Editing a nanobody against a Bacteroidota acyltransferase

The target, an acyltransferase from Bacteroidota: MASFKFLFKNRARHNIGSKKFYIAWLKRFFSFPEAFKRNFRRWTLIRKGAVIDETAEIGVITLGRNAKGLFIGGNSFIGRVEVALHDEVRIGNNVCINDGCKILTGSHDITDALWRHVKSPIVIEDYAWIATNAIILPGVRVGTGAVVGAGAVVSKNVAPYEIVVGNPARPIQRKRTESLNYNPCSFLAANLAWLKG

The starting binder, a 118-residue nanobody: QVQLVESGGGLVQAGGSLRLSCAASGSISSIYKMGWYRQAPGKQRDFLAVIYDDGDTYYADSVKGRFTISRDNAKNTAYLQMNSLKVEDTAVYYCAAFLKTPVSRDYWGQGTQVTVSS

Structure prediction before any mutation:
Amino acid sequence: MASFKFLFKNRARHNIGSKKFYIAWLKRFFSFPEAFKRNFRRWTLIRKGAVIDETAEIGVITLGRNAKGLFIGGNSFIGRVEVALHDEVRIGNNVCINDGCKILTGSHDITDALWRHVKSPIVIEDYAWIATNAIILPGVRVGTGAVVGAGAVVSKNVAPYEIVVGNPARPIQRKRTESLNYNPCSFLAANLAWLKG
Amino acid sequence: QVQLVESGGGLVQAGGSLRLSCAASGSISSIYKMGWYRQAPGKQRDFLAVIYDDGDTYYADSVKGRFTISRDNAKNTAYLQMNSLKVEDTAVYYCAAFLKTPVSRDYWGQGTQVTVSS
């Protein structure tokens, strides 16, 4: 759910007294409880230090007490995900991260005799699609328009428009189209009640 | 504010080479990546190549092996060396720059025409 400020400012406007005017406000009224819940979760993350674009849709992000270093761009849809925020996580615009994903910026080096903690930032670039239950490991960059298949475990950078699957994730021969022009958030009824009427 | 100026375009014979330059100026405290794109008349803008601040590069399949992207951090300039040019490479070529913060802030040049004649 985008922010209330954005939704109200950018709402579809109809002539006062028209049938469309009353239908739009009825839809907005019934969508309000979900809108409030999602906006409260957004506000909580921002209070913890996250930087979140007003158009981004935030589901349930499980993280610690501190969200400093979490950045989420415009029109991005984040489902129910876990973020281990030991280093920065930067999510671009028009990104979709499906439910069950894990974004892990910390680990241990299996070759380190002292098993010391290591951390590296994760970047998920514009139009990337991280499908259900995928795991993104420390230091990974998911390039513009790339697809991470459901359940994949990504330990290496993903090239722009590349499609990776499996554990460990490997590219398939097919590439994603470069003519991506969609908003992952466009299918939420609450947003539609405000923006479309 | 970042401004990008492309140069090096022009007319070239098929099989020839051109080197495009893209100089960034303004508030350029940290350019995360720079990329080259092109758009032929009536077509959508195509990705060609990208270079990151750590030196990683990626190329579209259509230009891999023929085009090389590079960057001079001291000059804040990206280059696209285009070899073995084909008539199909005729397009307006655009440079783009991307900053780390906040996220996905894109800066684009005005474009430079490249025309490949047979």

Numbering runs sequentially along each chain, with no antibody scheme. The site combines strand residues (Arg90, Val123) with a stretch of loops, and it is largely polar. The target's Glu125 meets the binder's Tyr32 and Lys33 from CDR1 and Tyr52 from CDR2, while its Arg141 pairs with the binder's Asp54 and Asp56. The binder's Phe47 and Tyr58 lie against the loop around target Pro160, and CDR3 reaches target Arg90.

Nothing here has been measured; every structure and outcome is a computational prediction. Each candidate is made from the best design so far, the parent, and compared with it.

1. Y52L sharply reduces predicted binding. In the parent, this CDR2 tyrosine rests against the target's Glu125 and Arg141 and hydrogen bonds to Glu125. Leucine keeps some hydrophobic bulk but has neither a flat ring nor a hydroxyl, and the model can no longer place the binder reliably. The tyrosine probably anchors it between those two charged residues.

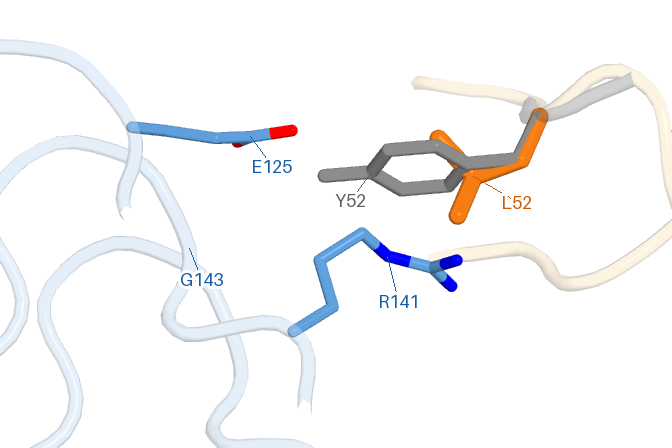
Y52L, laid onto the parent's pose near target Glu125, Arg141 and Gly143, with the old side chain gray, the new one orange and target residues blue. Here and below, any dashes link polar atoms that lie close in one sampled model; the description keeps to bonds found in a majority of the models.

2. With V50P, the candidate ranks far lower. The binder's Val50, at the start of CDR2, only grazes target Pro160, so lost contact hardly accounts for the candidate having no dependable pose. Proline lacks a backbone NH and restricts the chain, and it may distort the strand leading to Tyr52.

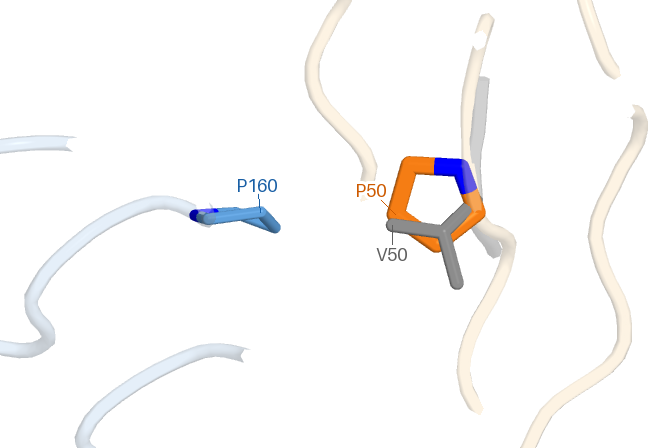
V50P, laid onto the parent's pose, beside target Pro160.

3. Y32L and Y58W together make the nanobody much less likely to bind, by the model. The binder's Tyr32 lies against target Val123 and hydrogen bonds to Glu125, while its Tyr58 covers target Ala159 and Pro160. One edit removes a ring, the other enlarges one, and no trustworthy complex emerges. Either could be responsible.

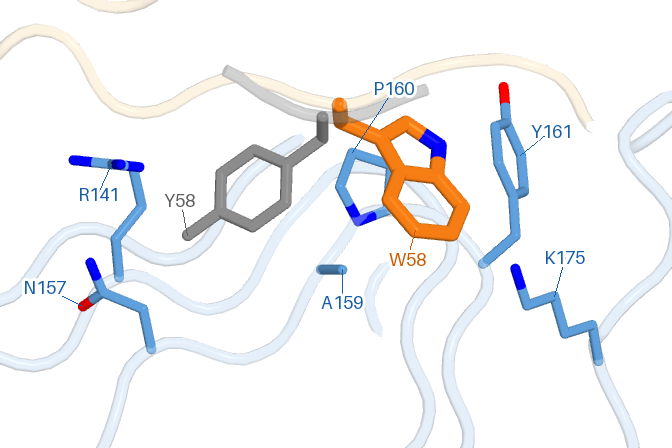
Y58W among target Arg141, Asn157, Ala159, Pro160, Tyr161 and Lys175.

4. Predicted affinity decreases with K33R and S104T. In CDR1, Arg33 keeps lysine's salt bridge to target Glu125 but loses its hydrogen bond to target Thr144, and the neighbouring Tyr32 stops bonding to Glu125. In CDR3, Thr104 gains contact with target Gly92 and hydrogen bonds to Asn93, which serine scarcely reaches. The losses around Glu125 may outweigh these and other gains, though the edits are not tested separately.

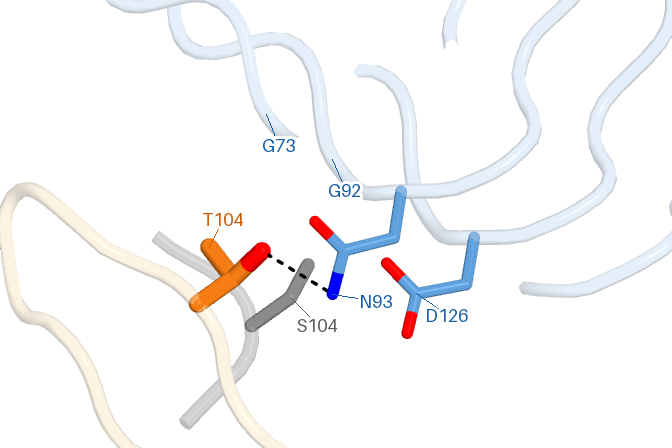
S104T near target Gly73, Gly92, Asn93 and Asp126.

5. The combination of Y52T and T101E ranks far below the parent. Threonine offers a hydroxyl at binder position 52, but on a side chain probably too short to reach target Glu125 as tyrosine does. Glu101 replaces a CDR3 threonine that only brushes target Arg90 and could in principle pair with that arginine. The binder's placement becomes too uncertain to tell whether it does.

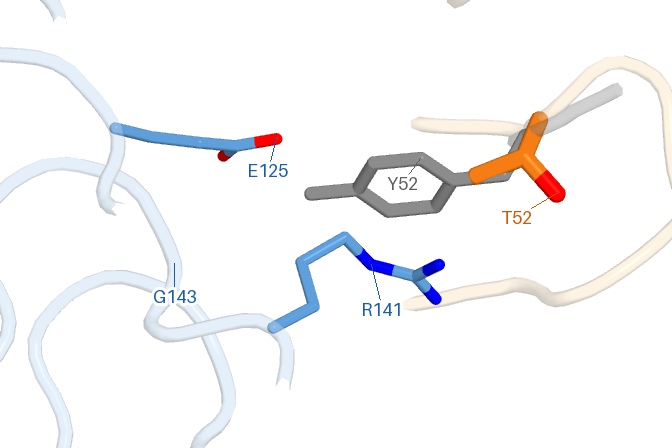
Y52T, laid onto the parent's pose, with target Glu125, Arg141 and Gly143.

6. K100G improves predicted binding, and this candidate becomes the parent. Neither lysine nor glycine at this CDR3 position holds a steady contact with the target. The difference appears nearby, where the binder's Pro102 now settles against target Ile91 and Gly92. A small rearrangement of the loop may be behind the gain, but the contacts at position 100 do not explain it.

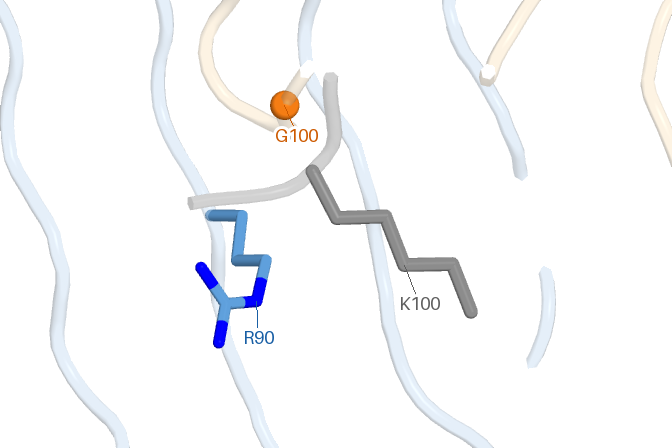
K100G in the vicinity of target Arg90.

7. Y32R is predicted to diminish binding greatly. On paper it looks attractive, because the binder's Arg32 turns a hydrogen bond with target Glu125 into a salt bridge. CDR3 changes too, however: Pro102 leaves target Ile91 and Gly92 for Phe71, the Gly100 backbone bonds to target Arg90, and the binder's Asp106 comes close to the like-charged target Asp126. Arginine may be a poor substitute for a ring here, especially with binder Lys33 and target Arg141 already supplying positive charge nearby.

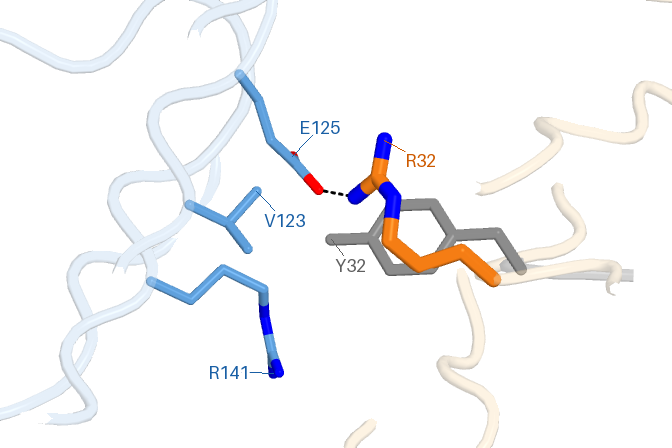
Y32R with target Val123, Glu125 and Arg141.

8. Predicted affinity increases with F98R and S104Q, and both edits are carried forward. Neither original CDR3 residue has a lasting contact in the parent. Now Arg98 forms a salt bridge with target Asp126, while Gln104 lies along target Gly73, Arg90 and Gly92 and makes a backbone hydrogen bond with Asn93. Glycines leave the target's main chain exposed, which should suit a long polar side chain. The pose shifts, with the binder's Tyr32 against target Val123, Gly100 bonding to Arg90 and Pro102 moving over to Phe71. The credit belongs to the pair.

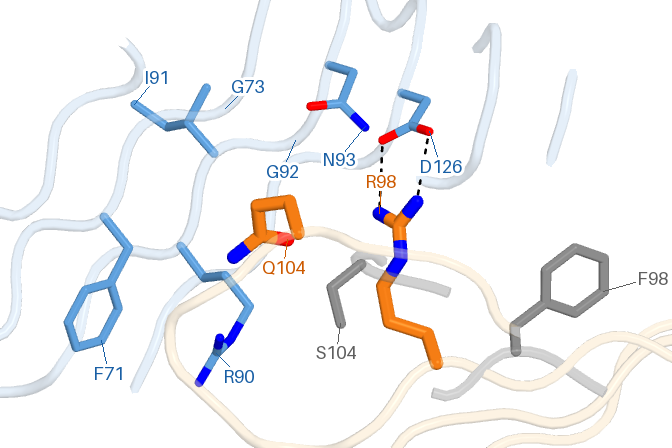
S104Q and F98R with target Phe71, Gly73, Arg90, Ile91, Gly92, Asn93 and Asp126.

9. Y58D with P102Y causes a steep fall in predicted binding. The binder's Tyr58 covers target Ala159 and Pro160, a nonpolar patch that offers aspartate little. Its Pro102 sits against target Phe71 and probably helps shape CDR3, which a larger, more flexible tyrosine may not do. The model finds no convincing pose, and the two effects cannot be separated.

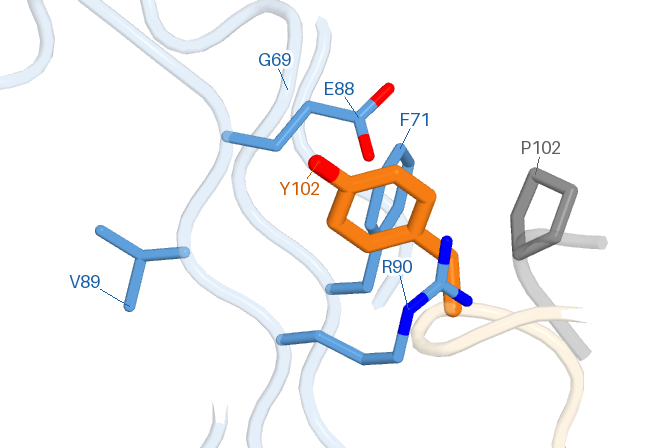
P102Y, laid onto the parent's pose, near target Phe71, Glu88 and Arg90.

10. The candidate carrying I28T and Q104S ranks lower. Binder position 28, in CDR1, has no stable contact before or after. Returning position 104 to serine gives up glutamine's contacts with target Gly73, Arg90, Gly92 and Asn93. The binder's Tyr32 also leaves target Val123, and its Thr101 loses a backbone bond to Arg90. This points to the value of glutamine's reach, although an indirect effect of I28T remains possible.

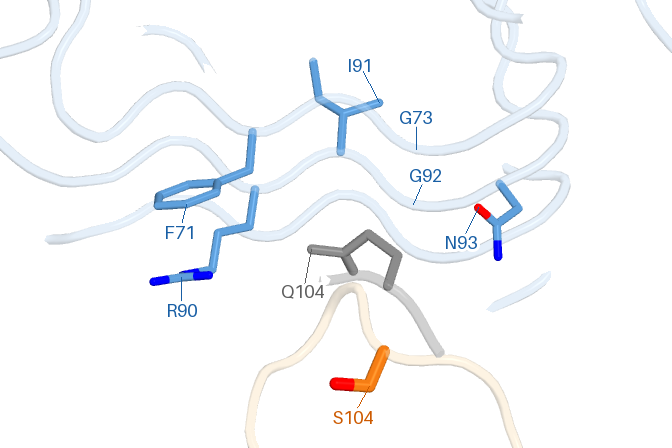
Q104S with target Phe71, Gly73, Arg90, Ile91, Gly92 and Asn93.

11. After Y52A and G100S, binding is far less likely, by the model. Alanine strips away the ring and hydroxyl that the binder presents to target Glu125 and Arg141. Serine adds a side chain where the Gly100 backbone bonds to target Arg90. The binder is no longer placed with any certainty; given Y52L, losing the tyrosine could be enough, but the serine may contribute.

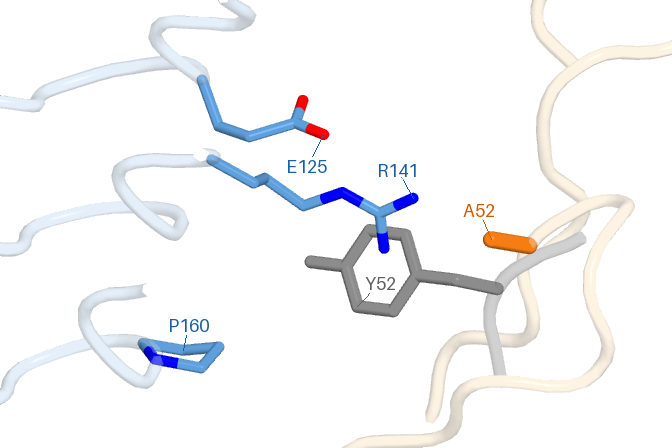
Y52A with target Glu125, Arg141 and Pro160.

12. Y52N and R98N lower predicted affinity by a wide margin. Asparagine can hydrogen bond, but at binder position 52 it lacks the length and flat surface that tyrosine offers target Glu125 and Arg141. At position 98 it removes the charge that pairs with target Asp126. With both regions altered, no reliable pose remains.

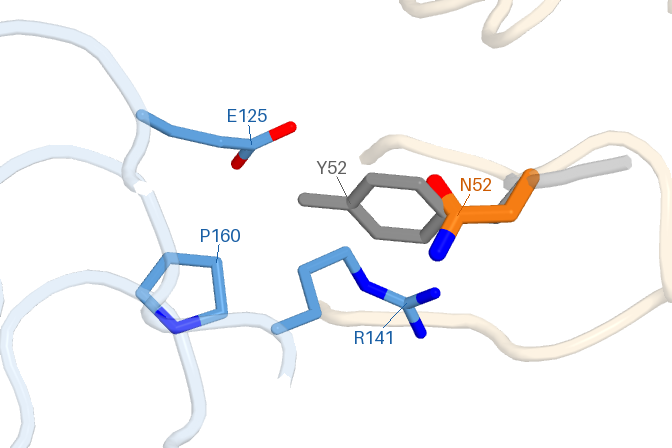
Y52N, laid onto the parent's pose, with target Glu125, Arg141 and Pro160.

13. Predicted binding is reduced by Y32M. The binder's tyrosine rests on target Val123 and hydrogen bonds to Glu125, whereas methionine makes only glancing contact with either. Hydrophobicity alone seems insufficient, and a rigid ring probably fills this space better than a flexible chain.

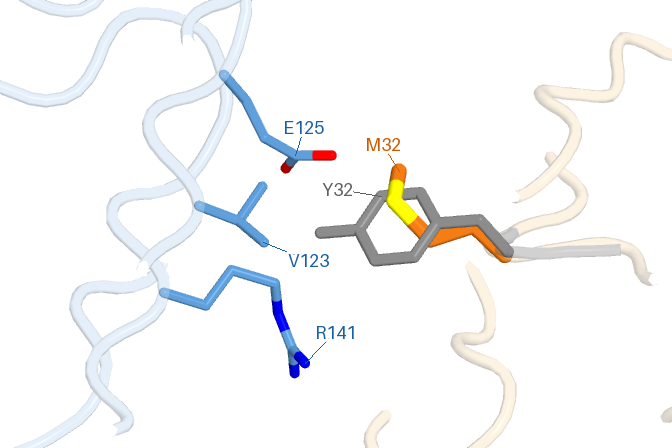
Y32M beside target Val123, Glu125 and Arg141.

14. T101Q leaves predicted binding essentially unchanged, and the parent is kept. The binder's Thr101 makes a backbone hydrogen bond with target Arg90, which Gln101 hardly reaches. Also lost are the binder's Gly100 bond to Arg90, its Tyr32 contact with Val123 and its Gln104 contact with Gly73. The contacts would suggest a decline, so these particular ones may be individually modest.

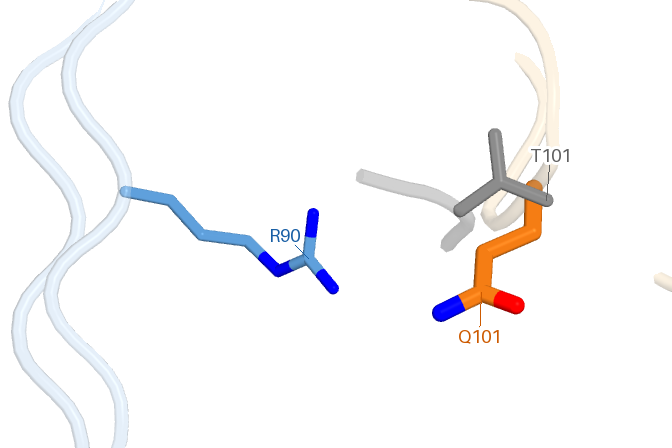
T101Q next to target Arg90.

15. Y52F makes the nanobody less likely to bind, by the model. This edit removes only the binder's hydroxyl. Phe52 still lies against target Arg141 but loses both the hydrogen bond and the close contact with Glu125. The penalty is milder than with leucine, suggesting that the ring helps hold the pose and the hydroxyl secures Glu125.

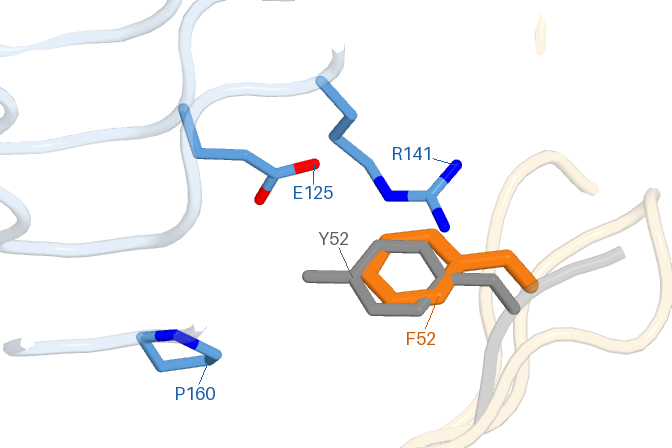
Y52F with target Glu125, Arg141 and Pro160.

16. Y52E together with Y58R ranks far lower. Glutamate at binder position 52 could pair with target Arg141, but it would also face the negative Glu125. Arg58 puts a charge where a ring covers target Ala159 and Pro160. The model cannot settle on a complex, so both mismatches remain conjecture.

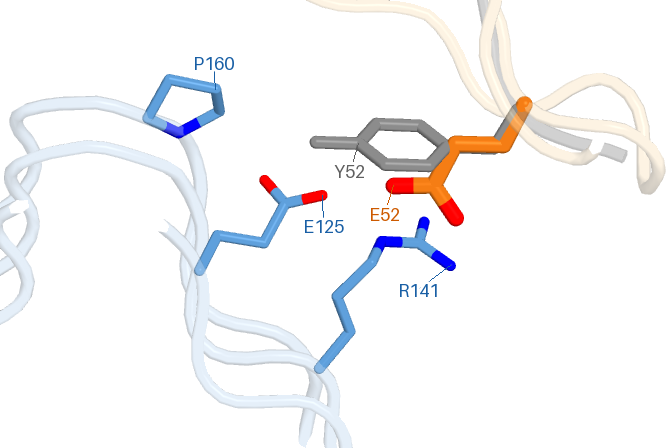
Y52E, laid onto the parent's pose, with target Glu125, Arg141 and Pro160.

17. Y32F and G100R are predicted to boost binding, and both pass into the parent. The binder's Phe32 gives up the hydrogen bond to target Glu125 but lies against Val123, Glu125 and Arg141, consistent with the ring mattering more than the hydroxyl here. Arg100 loses glycine's backbone bond to target Arg90 and brings a positive charge close to it, which would ordinarily be unfavorable. Phenylalanine is thus the easier edit to rationalize, but neither is tested alone.

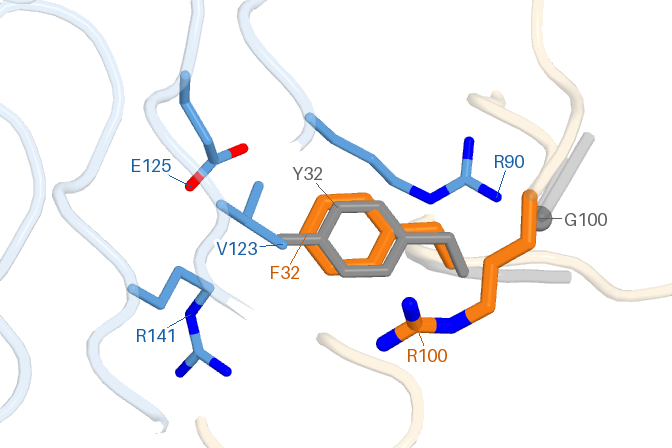
Y32F and G100R with target Arg90, Val123, Glu125 and Arg141.

18. With Y52W and R98Y, predicted affinity decreases drastically. Tryptophan keeps binder position 52 aromatic, but it is bulkier and holds its hydrogen bond donor in a different place, so it may fit poorly against target Glu125 and Arg141. Tyr98 cannot make arginine's salt bridge to target Asp126. There is no credible pose from which to apportion the loss.

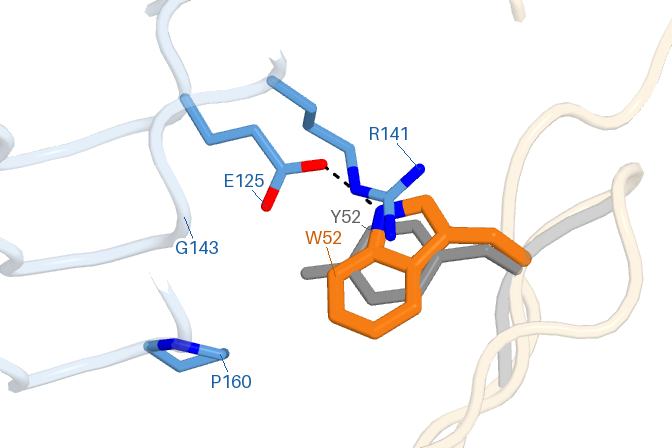
Y52W with target Glu125, Arg141, Gly143 and Pro160.

The best design overall is candidate 17, which differs from the start by Y32F, F98R, K100R and S104Q. It ranks far higher than the starting nanobody, and its interface is modelled with confidence.

Its sequence: QVQLVESGGGLVQAGGSLRLSCAASGSISSIFKMGWYRQAPGKQRDFLAVIYDDGDTYYADSVKGRFTISRDNAKNTAYLQMNSLKVEDTAVYYCAARLRTPVQRDYWGQGTQVTVSS

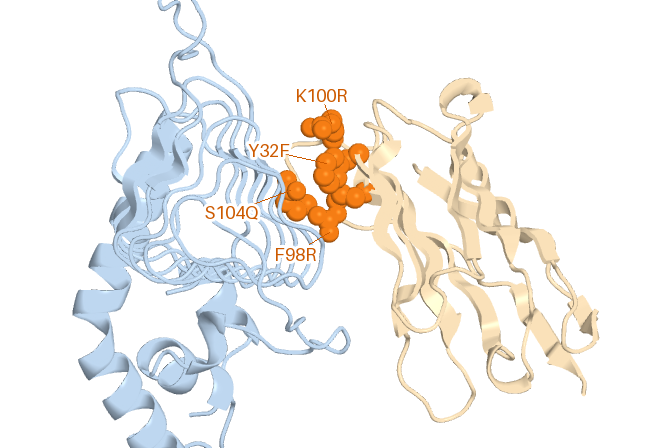
The final complex, with the target pale blue, the binder pale orange and the side chains that differ from the start as orange spheres.

The predictions favor a binder built around the target's Glu125 and Arg141. Binder position 52 wants tyrosine, with its ring against both residues and its hydroxyl bonded to Glu125; every candidate that replaces it ranks lower, though only leucine and phenylalanine are tried alone. Position 32 appears to need an aromatic ring beside target Val123, and can do without the hydroxyl. Lys33 supplies a salt bridge to Glu125 and a bond to Thr144, while Asp54 and Asp56, never edited, pair with Arg141.

On one flank, the binder's Tyr58 finishes against target Pro160 and Tyr161 and hydrogen bonds to Lys175 and Glu178, with framework Asp61 also pairing with Lys175. On the other, the predictions favor a CDR3 with arginine at 98 for target Asp126, a long polar glutamine at 104 along Gly73, Gly92 and Asn93, and proline at 102 against Val51 and Phe71. Support for these choices comes from paired edits, so it is less direct.

The things to avoid, by the model, are proline at binder position 50, a flexible or charged substitute for the ring at 32, and any departure from tyrosine at 52. Like charges remain close together at binder Arg100 with target Arg90 and at binder Asp106 with target Asp126; the best design tolerates them, but nothing shows that they help.